Client: The target is the bacterial molybdopterin biosynthesis Mog protein: MTGSHPQSTIPACVITVSDRCWRGEAEDLSGPLAARLLADYGIDASLLLVPDELEAIQEAIVSASKEGARLVFTTGGTGLAPRDVTPEATEALLSTRIHGLEDAMRRAGEGHAPAAALSRGLVGVTSRAPGGVLVVNAPGSSGGVKDAVGVIGPLVAHILDQLAGGDHPR
The starting nanobody is: EVQLVESGGGLVQPGGSLRLSCAASDYTFSIYSIGWYRQAPGKGREFVAAIFRSGLTDYADSVKGRFTISRDNSKNTVYLQMNSLRAEDTAVYYCAAQRYTPPSKLYWGQGTQVTVSS

Here is the predicted structure of the unmutated complex.
Amino acid sequence: MTGSHPQSTIPACVITVSDRCWRGEAEDLSGPLAARLLADYGIDASLLLVPDELEAIQEAIVSASKEGARLVFTTGGTGLAPRDVTPEATEALLSTRIHGLEDAMRRAGEGHAPAAALSRGLVGVTSRAPGGVLVVNAPGSSGGVKDAVGVIGPLVAHILDQLAGGDHPR
Amino acid sequence: EVQLVESGGGLVQPGGSLRLSCAASDYTFSIYSIGWYRQAPGKGREFVAAIFRSGLTDYADSVKGRFTISRDNSKNTVYLQMNSLRAEDTAVYYCAAQRYTPPSKLYWGQGTQVTVSS
């Protein structure tokens, strides 16, 4: 398809991973923040809220991809707590990780707090074919979301362009 | 769209048992995660229990060990077995259905009253 550059909006899904938000015991602030920040980069995100359950996280990522999301951005479940399983759920779905972006997100967070180095969030693509989906695991805090969007937002369009034309002429 | 109907509420003595049912109007009920919530007079609605699409379950600490959630997809029904009932369990109980697909949709039932009283 042509038109991927001038006025197109990139469809995305922001998935908040939080037992407490899912139960209704806390308000989800990080998901809506992520969606607002991603909009600055021409990314139109729908919102999803899931518990810290591996199968729920995987289902949400797969469903968002099937519905046309080109970016799936998760927030929450990236630490060391026993129920933090977002990286494990995500890793099984990725064909290729982008280790440099994982590191860049941690480095951006370290400017605010040393504990950012503890994040286990992944960045990768489900496939290196044109239909591949970029998946990004951000921390659950508002600062973590801001750092992650600041790092990946400028690059999303470029990453998707590489997937679309990286191997051969069409 | 799914419509949910709760049933099985009533008046019961402390220590007694009730089984609540949440029945759905739609064959595709199996694609939803189902939760039970309750609201006592003058209080906010609080989480009670959930059964996920995978079959895994979750419970509020206040009901763990006393309540059991289960689902029968062939009947499009989720059950909440409530044992060892206490006065503080008195509330209107609501079921809610959600699936993990964008855009997210949350469907609520109308509620069923549970009263635990001598």

Consultant: Every structure and binding outcome here is a computed prediction, not a measurement.

Client: Numbering each chain sequentially, what does Gln98→Arg do in the binder's CDR3?

Consultant: It ranks worse than the start. Gln98 hydrogen-bonds to target Trp22, and with the longer, charged arginine the binder has no reliable placement. Losing that bond may be the cost in this sequence.

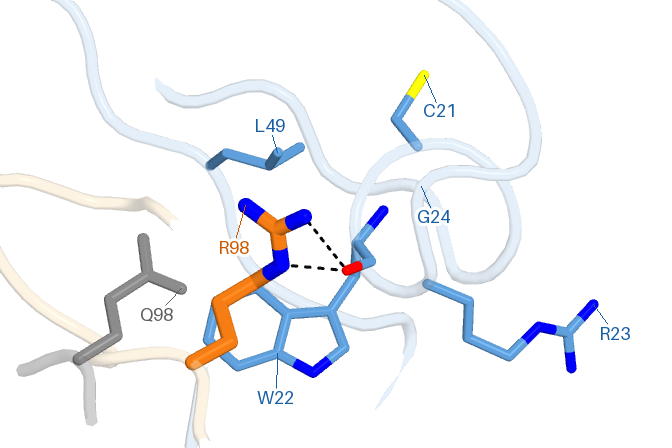
Gln98→Arg is shown with the old side chain gray, the new one orange, and target residues including Trp22, Arg23 and Leu49 blue. Only one of the repeated predictions is pictured each time, with dashes for its possible hydrogen bonds; the text goes by what most predictions agree on, which may be fewer bonds.

Client: What about Asp58→Arg/Tyr59→Phe in CDR2?

Consultant: The pair is computed to be unfavorable. Binder Asp58 forms a salt bridge with target Arg23, and Tyr59 hydrogen-bonds to the same residue through its backbone. The variant's pose is uncertain. Phenylalanine could keep a backbone bond, so I suspect repulsion between the arginines, though this round doesn't separate the substitutions.

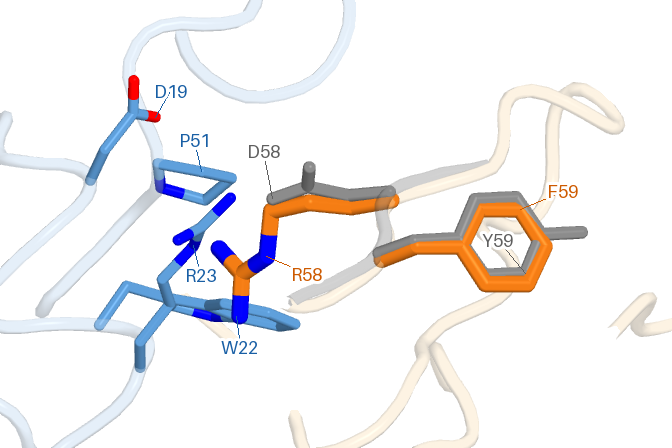
Asp58→Arg/Tyr59→Phe is laid onto the earlier pose beside target Asp19, Trp22, Arg23 and Pro51.

Client: And Thr101→Ile in CDR3?

Consultant: The modelled interaction gets weaker. Thr101 rests against target Ser63, in a helix, whereas the isoleucine variant finds no dependable fit. A small polar side chain may suit that serine better than a larger hydrocarbon.

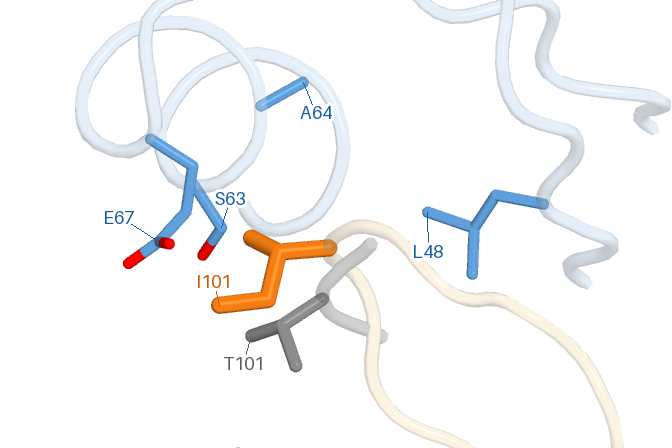
Thr101→Ile appears with target Leu48, Ser63, Ala64 and Glu67.

Client: How does its neighbour fare with Tyr100→Asn?

Consultant: That variant is predicted to bind more weakly. Tyr100 lies against target Trp22, Val50, Pro51, Ala56 and Ala60, and its backbone hydrogen-bonds to Ser63. No clear pose emerges with asparagine, which is probably too small and polar to cover this hydrophobic patch.

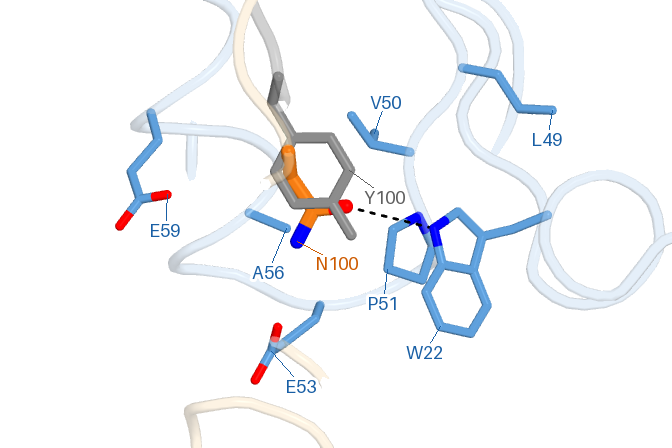
Tyr100→Asn is drawn among target residues including Trp22, Val50, Pro51 and Ala56.

Client: What happens with Arg53→Ala in CDR2?

Consultant: It ranks worse, so the start remains the working design. Arg53 leans on target Glu59 and forms a salt bridge with it. Alanine removes both reach and charge with nothing in exchange, which may be why the binder's position becomes uncertain.

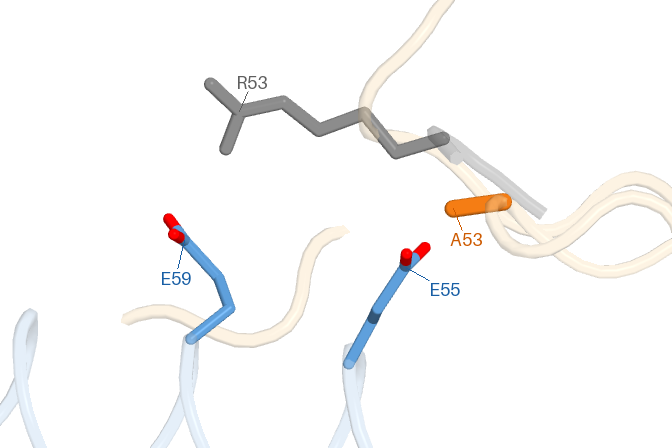
Arg53→Ala is shown near target Glu55 and Glu59.

Client: And Arg53→Thr/Ser104→Asn, spanning CDR2 and CDR3?

Consultant: The modelled interaction gets stronger, and this becomes the working design. Thr53 gives up the Glu59 salt bridge and has no consistent partner. However, where Ser104 only grazes target Leu47 and Leu48, Asn104 sits against Leu48 and hydrogen-bonds to the backbone of Leu49. The longer amide's hold on this strand plausibly outweighs the lost bridge, although neither substitution is tested alone.

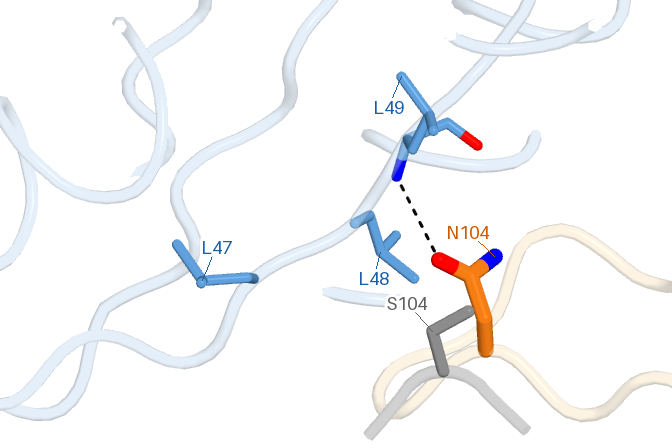
Ser104→Asn appears beside target Leu47, Leu48 and Leu49.

Client: From there, what does Asp58→Ser do?

Consultant: It is computed to be strongly unfavorable. Neutral serine cannot replace the salt bridge to target Arg23, and the complex is no longer well defined. Together with the earlier charge reversal, this suggests that the negative charge itself matters.

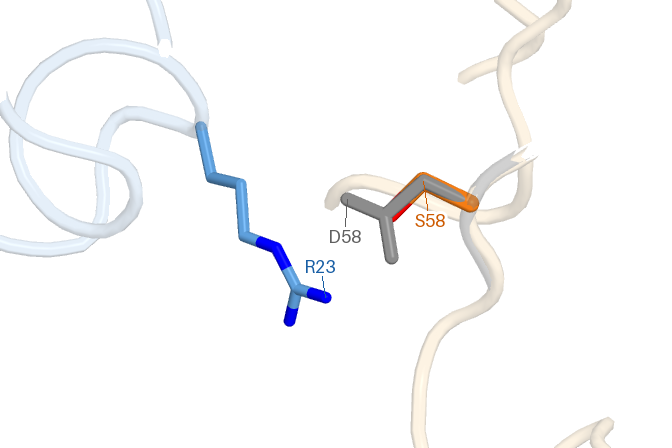
Asp58→Ser is overlaid on the earlier pose next to target Arg23.

Client: What if Gln98→Arg is tried on this working design?

Consultant: Now it ranks far better and is carried forward. Glutamine's hydrogen bond to target Trp22 gives way to arginine packing against both Trp22 and Leu49, a role that suits its long chain and flat charged tip. The surrounding interface shifts too. Binder Ser33 gains contact with Trp22, Tyr37 with Arg23 and Thr101 with Glu59, while binder Phe47, Ala50 and Phe52 lose contact with Trp22.

Only Thr53 and Asn104 distinguish this from the first round, so the same substitution can have opposite effects in closely related sequences. Perhaps Asn104, by holding the Leu49 strand, sets the loop where arginine can fit.

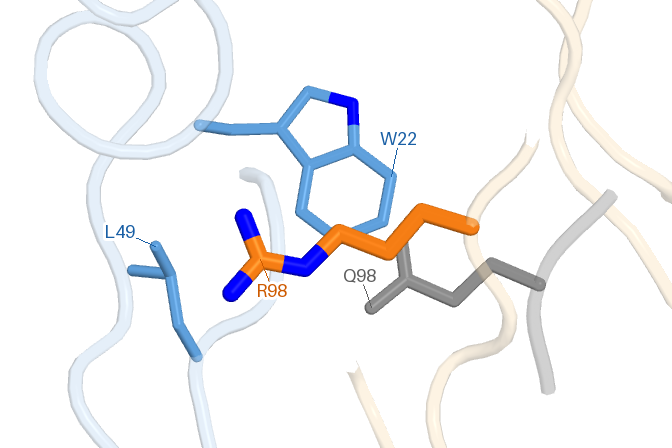
Gln98→Arg is shown with target Trp22 and Leu49.

Client: How about Ser54→Tyr in CDR2?

Consultant: Predicted binding is much weaker. Ser54 just brushes target Glu53 and Glu55; tyrosine settles against Glu55, and binder Phe52 regains target Trp22. These added contacts don't explain the loss, though a bulky ring might hinder hydration of the acidic side chains.

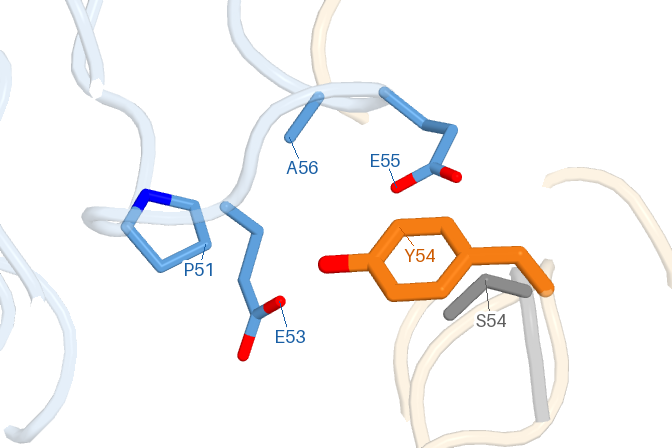
Ser54→Tyr is drawn near target Pro51, Glu53, Glu55 and Ala56.

Client: What comes of Tyr59→Asn/Arg98→Tyr?

Consultant: The pair ranks far worse. In the working design, Tyr59's backbone bonds to target Arg23, and Arg98 lies against target Trp22 and Leu49. The variant cannot be placed reliably. A rigid ring may fit poorly where flexible arginine sits, or Asn59 may unsettle CDR2; either could be responsible.

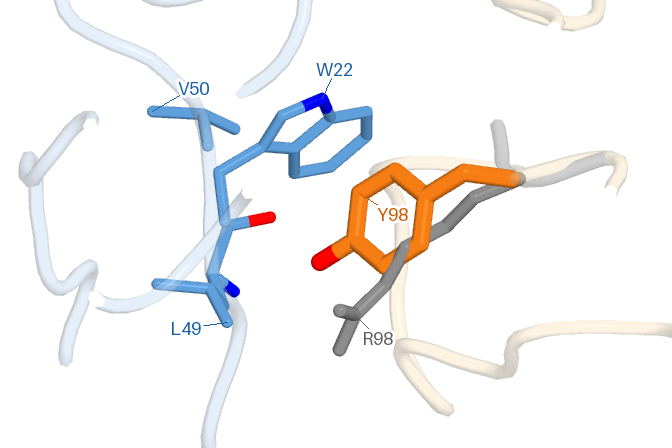
Arg98→Tyr is laid onto the earlier pose with target Trp22, Leu49 and Val50.

Client: And Tyr100→Glu?

Consultant: The modelled interaction gets much weaker, with no trustworthy pose. Tyr100 covers target Trp22, Val50, Pro51 and Ala56. Glutamate would bring a charge onto that nonpolar surface, close to target Glu59. Like asparagine earlier, it points to a need for a large, mostly hydrophobic side chain.

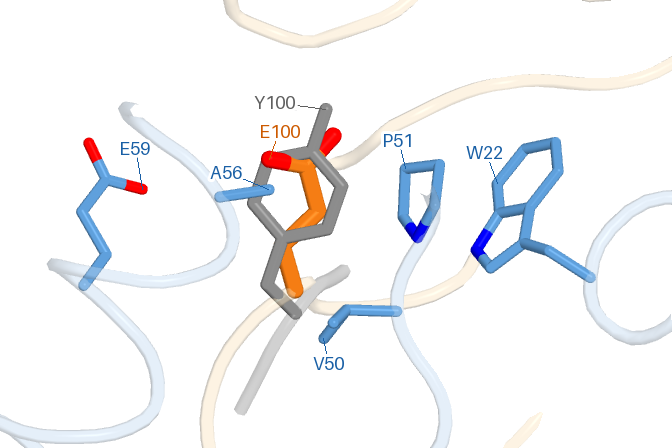
Tyr100→Glu appears among target Trp22, Val50, Pro51, Ala56 and Glu59.

Client: What does Thr53→Arg/Pro102→Ile give?

Consultant: It is computed to be very unfavorable. Thr53 has no lasting contact to lose, but Pro102 rests on target Leu48, and the variant's arrangement is unresolved. Since the starting design accommodates Arg53, I suspect CDR3 misses proline's rigidity. Still, arginine may no longer suit the shifted interface, and this round can't distinguish the two.

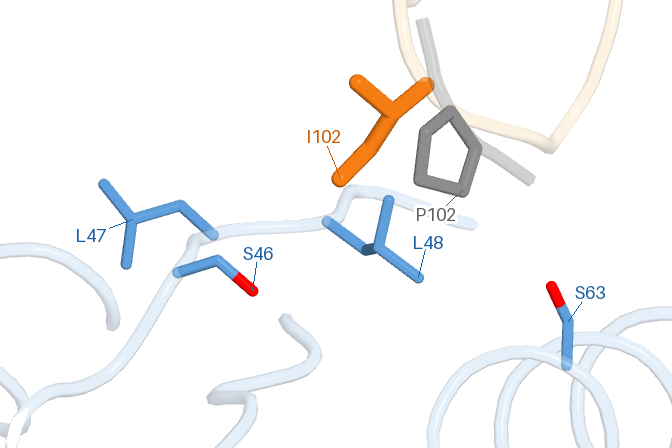
Pro102→Ile is shown beside target Ser46, Leu47, Leu48 and Ser63.

Client: What about Leu106→Pro, further along CDR3?

Consultant: This variant is predicted to bind more tightly and becomes the working design. Neither leucine nor proline consistently touches the target, so contacts offer no explanation. Proline restricts the backbone and may help hold the loop in its binding shape.

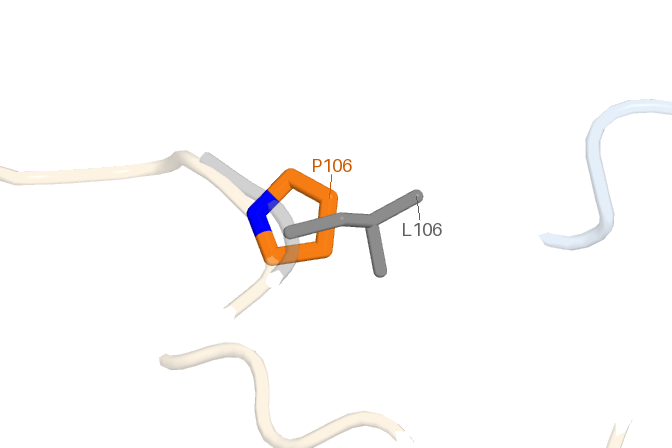
Leu106→Pro is shown with no target residue close enough to draw.

Client: How does Ser33→Ile in CDR1 fare?

Consultant: It ranks far worse. Ser33 sits directly against target Trp22, and with isoleucine no convincing pose remains. The larger, branched side chain probably crowds the tryptophan, which binder Arg98 and Tyr100 also touch.

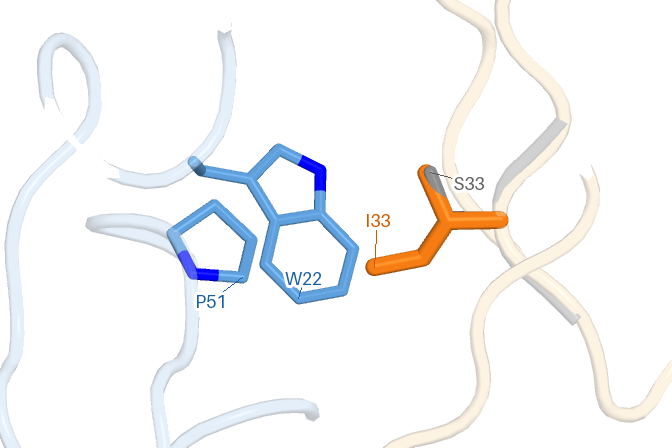
Ser33→Ile is overlaid on the earlier pose near target Trp22 and Pro51.

Client: And Arg98→Ser?

Consultant: That design is predicted to bind much more weakly. Arginine's packing against target Trp22 and Leu49 shrinks to a glancing touch on Trp22, and binder Tyr37 loses both its packing against target Arg23 and its hydrogen bond to that residue's backbone. Binder Ala50 and Phe52 return to Trp22, and Arg99 gains a salt bridge with target Glu59, but these don't compensate. Arg98 appears to support the wider arrangement as well as its own contacts.

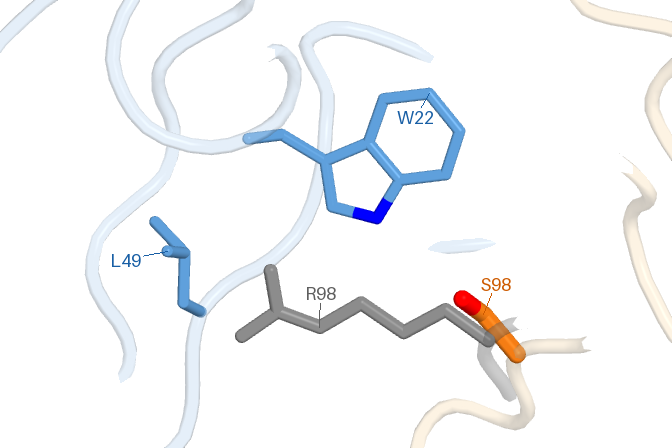
Arg98→Ser is drawn with target Trp22 and Leu49.

Client: Which design is best overall?

Consultant: The one carrying Arg53→Thr/Gln98→Arg/Ser104→Asn/Leu106→Pro, which ranks far better than the start and has a confidently predicted interface. Its sequence is: EVQLVESGGGLVQPGGSLRLSCAASDYTFSIYSIGWYRQAPGKGREFVAAIFTSGLTDYADSVKGRFTISRDNSKNTVYLQMNSLRAEDTAVYYCAARRYTPPNKPYWGQGTQVTVSS

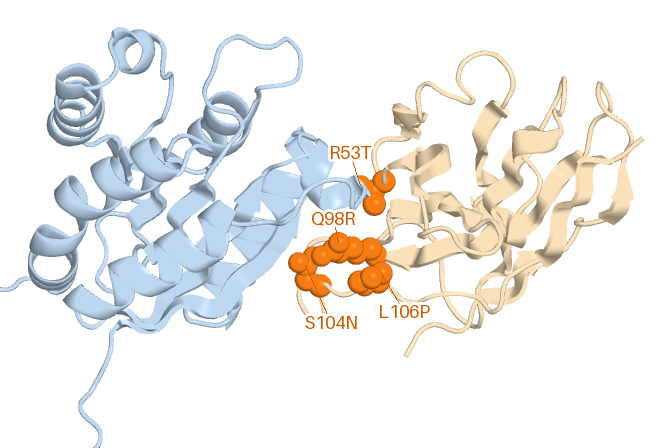
The whole final complex shows the target in pale blue and the binder in pale orange, with side chains that differ from the start as orange spheres.

Client: So what does this target want from a binder?

Consultant: The predictions favor an interface built around target Trp22, Arg23 and the strand from Leu48 to Val50. Around Trp22, they favor a small residue at binder position 33, an aromatic ring at 100 and, once Thr53 and Asn104 are present, arginine at 98. Target Arg23 is best met by a negative charge at 58, supported by framework Tyr37 and Phe47 and the backbone of Tyr59.

Along the strand, the best design uses Pro102 for packing and the amide of Asn104 to reach the target backbone, while small, polar Thr101 meets the nearby helix. Binder Phe52, Ser54 and Leu56 gather around target Glu53, and Pro106 seems to help indirectly.

The predictions disfavor bulk at 33 or 54, isoleucine at 101, smaller polar or acidic residues at 100, loss of the charge at 58, and replacing Arg98 once the interface has settled around it.